Refining a minibinder against a sulfatase-modifying factor-like protein

A tryptophan in a surface loop marks this binding site, which also holds a second tryptophan on a strand and several acidic side chains. The target is a sulfatase-modifying factor enzyme-like domain-containing protein from Myxococcota. All structures and binding outcomes here are computed predictions, not measurements.

Target sequence, possibly a single domain: MCTVPPSCREGGPGAGEACGPGRDQPCCASPRVPGGGYDRSNDAAHPAEVSDLRLDRYEVTVGRFRRFVEAYPGSRPAAGAGAHPGLPRSGWDEGWDSRLPANQAALREDLKCKVGLHSWTDDVGENEARPISCVSWFVAFAFCAWDGGRLPTEAEWNYASAGGSEQREYPWGNAFPNATYAVYDAAGSAVVGSRSPRGDGLWGHADLAGNLWEWTLDFEGRYPDPCPDCANLEGGSARVIRGGSWWQPEPEDISTSFRSGWDPADLTDALGVRCARPL

Starting binder, 91 residues: MEKRSFLEIFFEALDIVSEGEYRGALEEYEGASIEELARAAGEAAARLPNGQSLFDEGFSRPKEEFESEEDWKEFKRAASKAYKIYMELRR

Structure prediction before any mutation:
Amino acid sequence: MCTVPPSCREGGPGAGEACGPGRDQPCCASPRVPGGGYDRSNDAAHPAEVSDLRLDRYEVTVGRFRRFVEAYPGSRPAAGAGAHPGLPRSGWDEGWDSRLPANQAALREDLKCKVGLHSWTDDVGENEARPISCVSWFVAFAFCAWDGGRLPTEAEWNYASAGGSEQREYPWGNAFPNATYAVYDAAGSAVVGSRSPRGDGLWGHADLAGNLWEWTLDFEGRYPDPCPDCANLEGGSARVIRGGSWWQPEPEDISTSFRSGWDPADLTDALGVRCARPL
Amino acid sequence: MEKRSFLEIFFEALDIVSEGEYRGALEEYEGASIEELARAAGEAAARLPNGQSLFDEGFSRPKEEFESEEDWKEFKRAASKAYKIYMELRR
């Protein structure tokens, strides 16, 4: 359980201790989120229970993702990999194999989906501690599984962002957003954790509001009810994304209540991922 | 990078996603409010099978493409409103 994730095993920019505002924090830090009950999207009509988990403190960085790329296609998941422990059918589906890039060169090309805005560079450069963007839901899933984790469920992600039963309007509480708390209404993403500690959630997670939208496991649709560690695995053409991005111009766009969906095959410079892990 | 007006970029994106439905529409929307532009774009995206691409391919634009920072901010406000309309309509 406490093994070093593959993305952080050997030091380098964005994979080691190069995260946070001082560029001196562990990029693979994965604080414990104590489970409990709460209301999804701050809506009392949609109660949920979330079990204890670890959730990565930071969005996956370019540097961490570079290790996945260097191992590709060997880094592709096996069937069943990355399953939520309470959701046995939530692991990698062999039918998704064709949704991954055919080879490393194709993956590298996908990561350059928006010239001027994507964070990936083919060689190590200045962006190693910025969040990786231009990842499909399938690639994001594959990364987290390869790294010894999984995608968080929407319920888990939202629980962490709301401070659990505190039902915070923003991850840091109810204070109105500005650039001290979050990267939003900006010209691009920033180094992960650049707004720590002021922008951190209750359990220390950075950038739960702004920087990049983040993939979750769930299909977009009606909330599953009842929700003891639930996820919507059965529906839809879109997967749930949360948190908003550097692009979003309005405070409401980065609130813990704001919920959206995105085509799982689609690549955008404003959407990345963070992984959940077993205790 | 060549700088362009907010409306030029907005209708270029809309034209591409709509496969020409809005070709030449710039004149029809000259003087339109942010709300009118947002409604047109959100409704167009909701009608199209790949309408989400407006909000990644069409509207994800670097600040440097715009004539001014003010134009860029107005563009983002219009695009954000369009996205919310799109989300509402596709439910």

The binder's helix 4 and the following loop meet the target's Trp262, Asp266 and Lys114, while helix 5 crosses the loop tryptophan, Trp247. Each variant is made from the best design so far, called the parent, and every edit is to the binder.

1. With Asp56Asn and Trp72Phe, predicted binding to the target rises. On helix 4, Asp56 sits near the target's Asp266, a like charge. Neutral asparagine keeps the packing against target Trp262 and hydrogen-bonds to Thr268. On helix 5, the smaller Phe72 retains target Ala187 but releases Ala186. Relief of charge repulsion is a plausible cause, though neither edit is tested alone. Both carry forward.

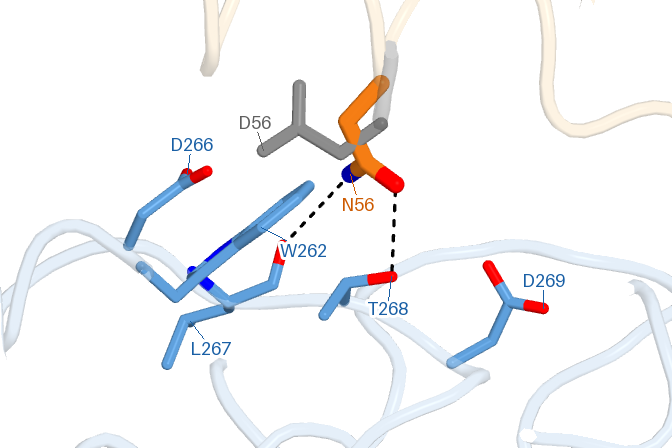
Asp56Asn, with the old side chain gray, the new one orange, and target residues including Trp262, Asp266 and Thr268 blue. Throughout, dashed lines are the polar contacts of just the one model drawn; the text goes by what most predictions agree on, which may be fewer bonds.

2. Combining Ser53Asn, Ala79Thr and Lys84Leu sharply reduces modelled binding. In the parent, Ser53 hydrogen-bonds to target Asp266, Ala79 rests on target Trp247, and Lys84 forms salt bridges with target Glu252 and Asp253. Leucine cannot pair with those acids, which may contribute, but the variant cannot be placed reliably, so its contacts are unknown. The parent stays.

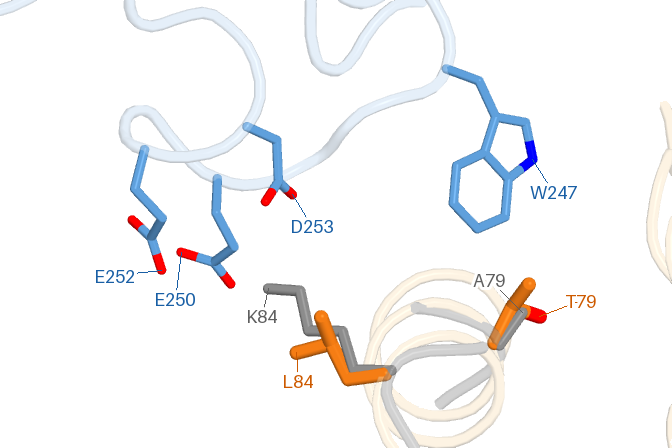
Lys84Leu and Ala79Thr, laid onto the parent's pose, beside target Trp247, Glu252 and Asp253.

3. Against the parent, Leu48Gln and Gln52Phe are predicted to leave binding about the same. Loop position 48 has no lasting target contact in either form. Gln52 hydrogen-bonds to the backbone of target Gly261 and Asp263, whereas phenylalanine lies against that stretch and Ala238. Added packing may offset the lost hydrogen bonds. Neither edit is kept.

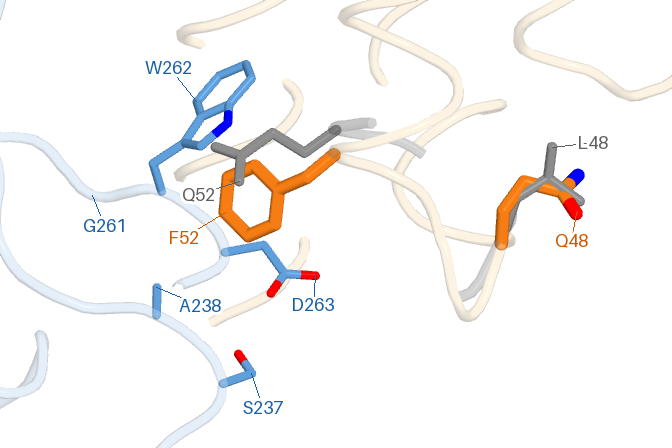
Gln52Phe and Leu48Gln, shown with target Ala238, Gly261, Trp262 and Asp263.

4. With Ser53Ala and Met87Arg, computed binding drops steeply. Alanine lacks the hydroxyl that bonds to target Asp266. On helix 5, Met87 has no steady partner, while arginine reaches the target's Glu220 for a salt bridge and touches Gly261. Meanwhile, the binder's Gln52 loses its bond to Gly261, and Asn56 switches its bond from target Thr268 to Asp266. The rearrangement along helix 4 may outweigh the new charge pair. The parent stands.

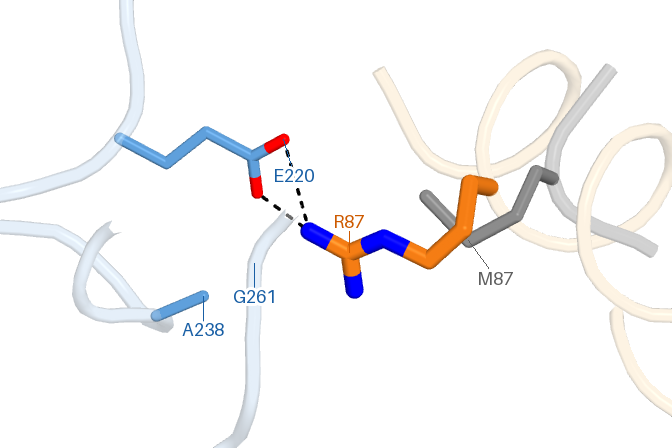
Met87Arg, shown with target Glu220, Ala238 and Gly261.

5. What Asn56Lys, Lys73Phe and Met87Leu do to predicted binding is essentially nothing. Lys56 still leans on target Trp262, bonding to the Leu267 backbone in place of Thr268. Position 73 exchanges a salt bridge and hydrogen bond with target Asp185 for packing on Asp185 and Ala186. Leu87, like methionine, finds no stable contact. These trades seem to balance, and none is retained.

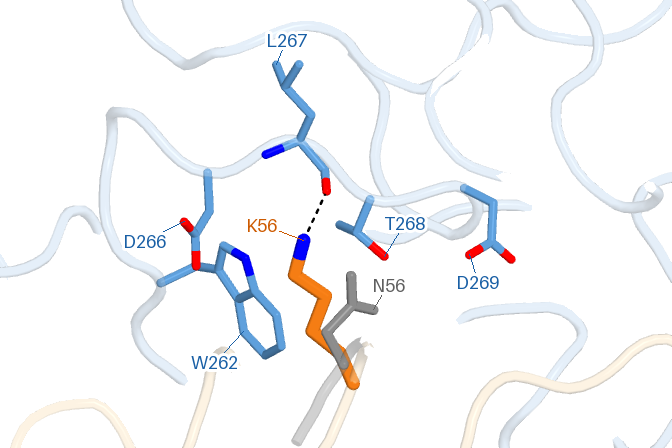
Asn56Lys, shown with target Trp262, Leu267 and Thr268.

6. Against the parent, Ala40Leu with Met87Arg is predicted to make a poorer binder. Position 40, on helix 3, has no steady contact before or after. Arg87 again pairs with target Glu220, while the binder's Gln52, Ser53 and Asn56 lose their respective hydrogen bonds to target Gly261, Asp266 and Thr268. The repeated pattern suggests that, in this parent, the arginine comes at the expense of helix 4, although no variant isolates it. Both edits are dropped.

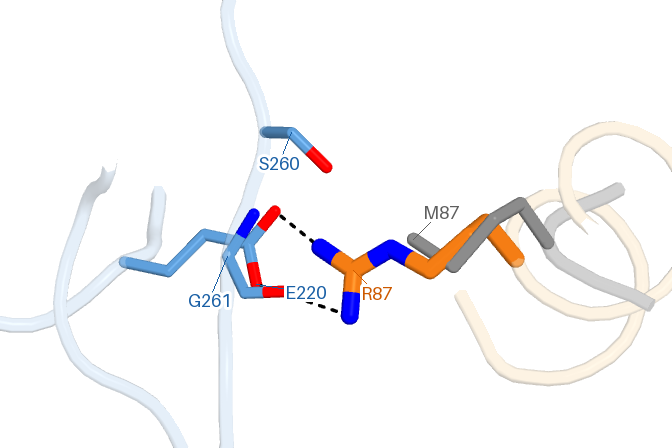
Met87Arg, shown with target Glu220, Ser260 and Gly261.

7. With Ser53Tyr, Glu57Trp and Lys76Ala, modelled binding falls far below the parent's. Lys76 ordinarily pairs with the target's Asp185, bonds to the backbone of Ala186 and Trp247, and lies along Trp247. Alanine has neither the charge nor the reach. Bulky rings also replace Ser53, a partner of target Asp266, and Glu57, whose backbone bonds to target Lys114. No trustworthy pose emerges, so blaming the lost lysine remains an inference. The parent is unchanged.

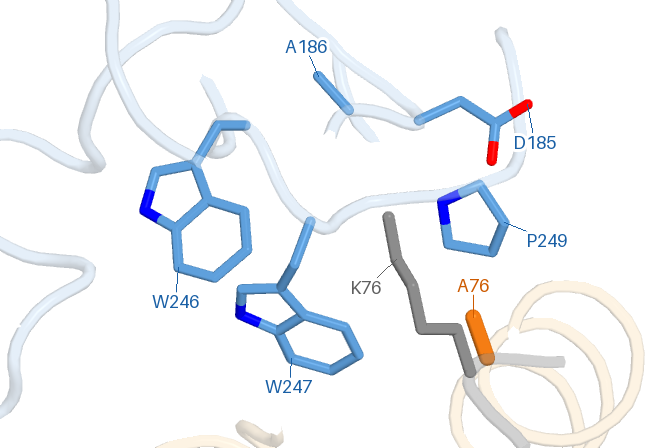
Lys76Ala, shown with target Asp185, Ala186 and Trp247.

8. What Gln52Arg and Lys84His do to predicted binding is reduce it greatly. Arg52 gains a salt bridge to target Glu220 but gives up glutamine's bond to the Asp263 backbone. His84 hydrogen-bonds to target Asp253 and touches Phe258, replacing lysine's salt bridges to Glu252 and Asp253. Histidine is mostly uncharged, so it may suit this acidic patch less well. Elsewhere, helix 5 sheds contacts with target Asp185, Ala187 and Trp247. The variant is set aside.

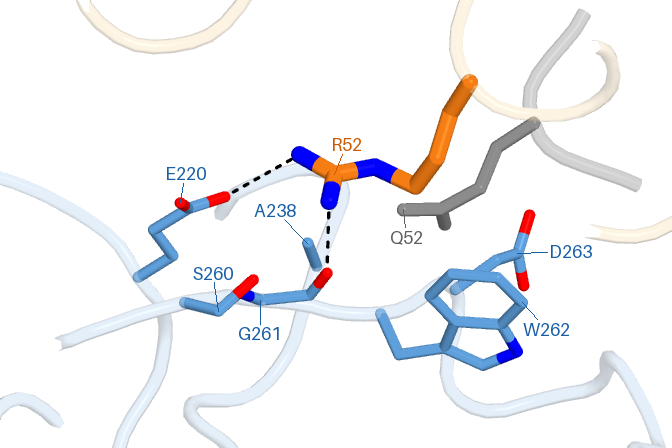
Gln52Arg, shown with target Glu220, Gly261, Trp262 and Asp263.

9. Against the parent, Asn56Trp and Phe59Tyr are expected to leave binding roughly unchanged. Trp56 forfeits the hydrogen bond to target Thr268 but is large enough to touch both Trp247 and Trp262. Position 59 only grazes target Trp247 with either ring. Position 56 thus appears to accept quite different side chains, none of them acidic. The parent remains.

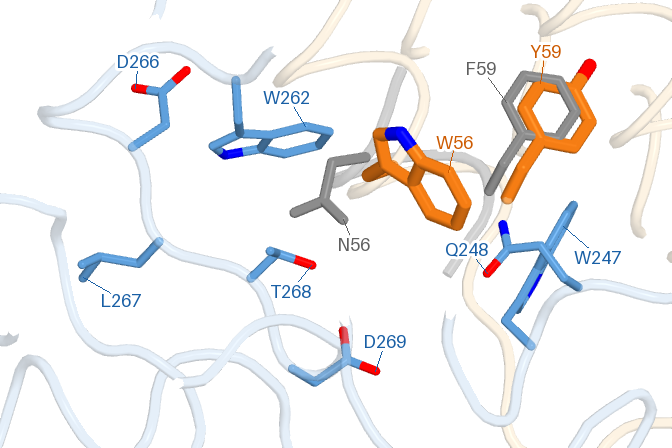
Asn56Trp and Phe59Tyr, shown with target Trp247, Trp262 and Thr268.

10. With Ala79Arg, Tyr83Phe and Met87Arg, predicted binding rises greatly. All lie on one face of helix 5. Arg79 offers target Trp247 a longer side chain than alanine does, and the binder's Phe72 and Phe75 now meet that ring too. Phe83 settles against target Trp262, which the parent's tyrosine only brushes. Arg87 pairs with target Glu220 and now also bonds to the Gly261 backbone. Since Met87Arg accompanies losses in variants 4 and 6, its value probably depends on its neighbours. All three edits carry forward.

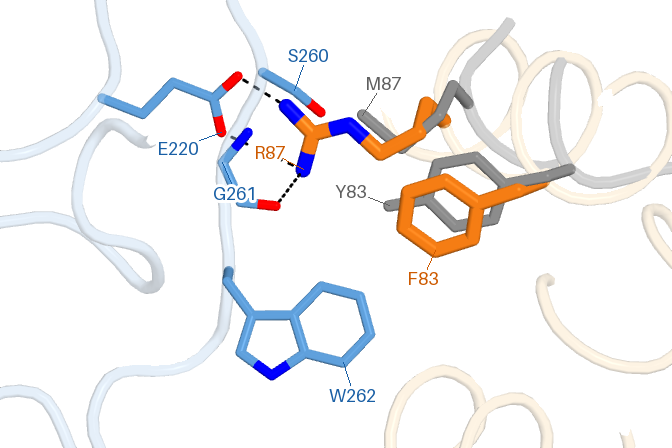
Met87Arg and Tyr83Phe, shown with target Glu220, Gly261 and Trp262.

11. Together, Arg61Ile, Pro62Met and Arg79Met weaken computed binding considerably. Ile61 removes a positive charge near target Lys114 but finds no partner. The methionines at 62 and 79 merely skim target Leu117 and Trp247, where proline and arginine pack. The backbone bonds from the binder's Glu57 and Ser60 to Lys114 also vanish, perhaps because rigid proline helps shape this loop. The parent is kept.

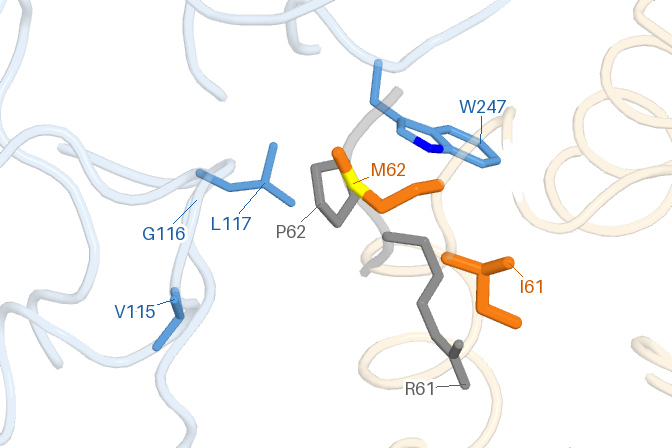
Pro62Met and Arg61Ile, shown with target Gly116, Leu117 and Trp247.

12. Against the parent, Lys76Gln and Arg79Phe are predicted to give a much poorer binder. Gln76 bonds to the backbone of target Ala186 and Trp247 but cannot form lysine's salt bridge with Asp185. Phe79 keeps contact with Trp247, yet the binder's Phe72 and Phe75 lose theirs. Alongside variant 7, this suggests that the charge at 76 matters, though either edit could be responsible. Neither is adopted.

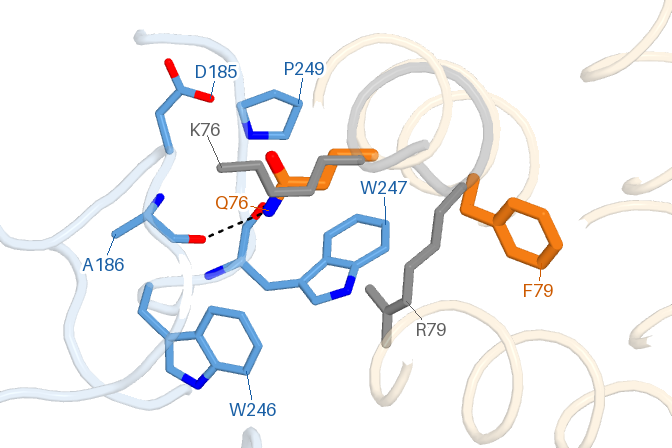
Lys76Gln and Arg79Phe, shown with target Asp185, Ala186 and Trp247.

13. With Pro62Phe and Arg87Val, modelled binding drops sharply. In the parent, Pro62 rests against target Leu117, and Arg87 engages target Glu220 and Gly261. Short, uncharged valine cannot reproduce the salt bridge, and phenylalanine lacks proline's backbone restraint. Either loss could matter, but there is no dependable pose to inspect. The parent stays.

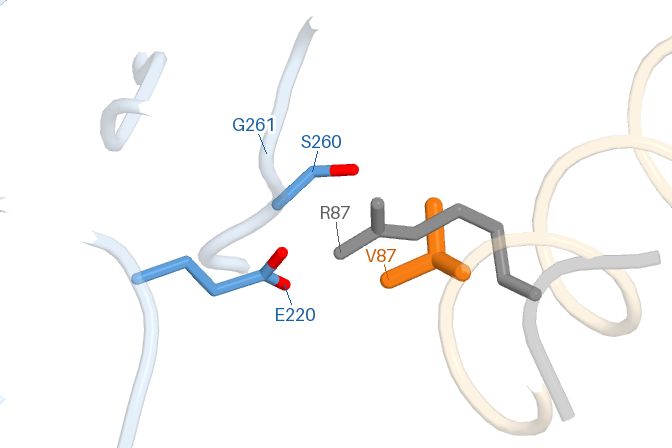
Arg87Val, shown with target Glu220, Ser260 and Gly261.

14. What Glu57Leu, Phe59Trp and Lys84Arg do to predicted binding is cut it severely. Leu57 loses the backbone bond to target Lys114, and Trp59 remains at the fringe of target Trp247. Arg84 keeps lysine's charge but not its salt bridge with target Asp253, so geometry may count as well. The binder's Phe72 also leaves Trp247, and Arg87 loses its bond to Gly261. These edits are discarded.

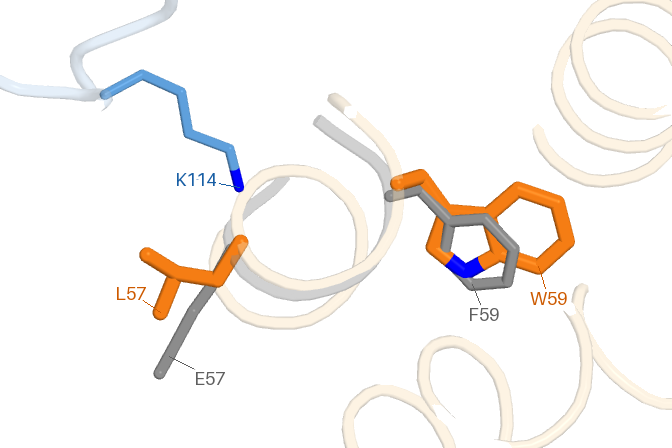
Glu57Leu and Phe59Trp, shown with target Lys114.

The best design is variant 10, carrying Asp56Asn, Trp72Phe, Ala79Arg, Tyr83Phe and Met87Arg. It is predicted to bind far better than the start, with a confidently modelled interface.

Final sequence: MEKRSFLEIFFEALDIVSEGEYRGALEEYEGASIEELARAAGEAAARLPNGQSLFNEGFSRPKEEFESEEDFKEFKRARSKAFKIYRELRR

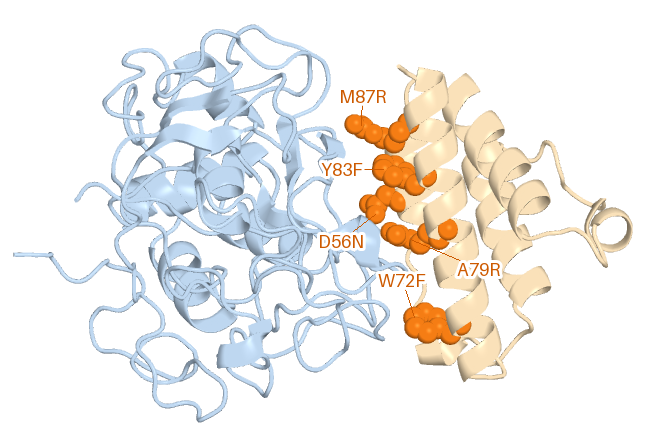
The final complex, with the target pale blue, the binder pale orange and side chains that differ from the start as orange spheres.

The predictions favor a binder that covers both target tryptophans and pairs positive charges with the surrounding acids. Around target Trp247, that means phenylalanines at 72 and 75 and the long side chains of Lys76 and Arg79. Around target Trp262, it means Phe83, glutamine or phenylalanine at 52, and a non-acidic residue at 56. The binder's Lys76, Lys84 and Arg87 meet the target's Asp185, Asp253 and Glu220, respectively, with Arg87 favored only alongside Arg79 and Phe83. At the loop, the preferred design keeps Pro62 against target Leu117 and the backbone of positions 57 and 60 bonded to target Lys114.

Because the edits come in groups, these preferences are inferences. The predictions argue against replacing Lys76, Lys84 or Pro62, and against accepting a new salt bridge without checking which neighbouring contacts disappear.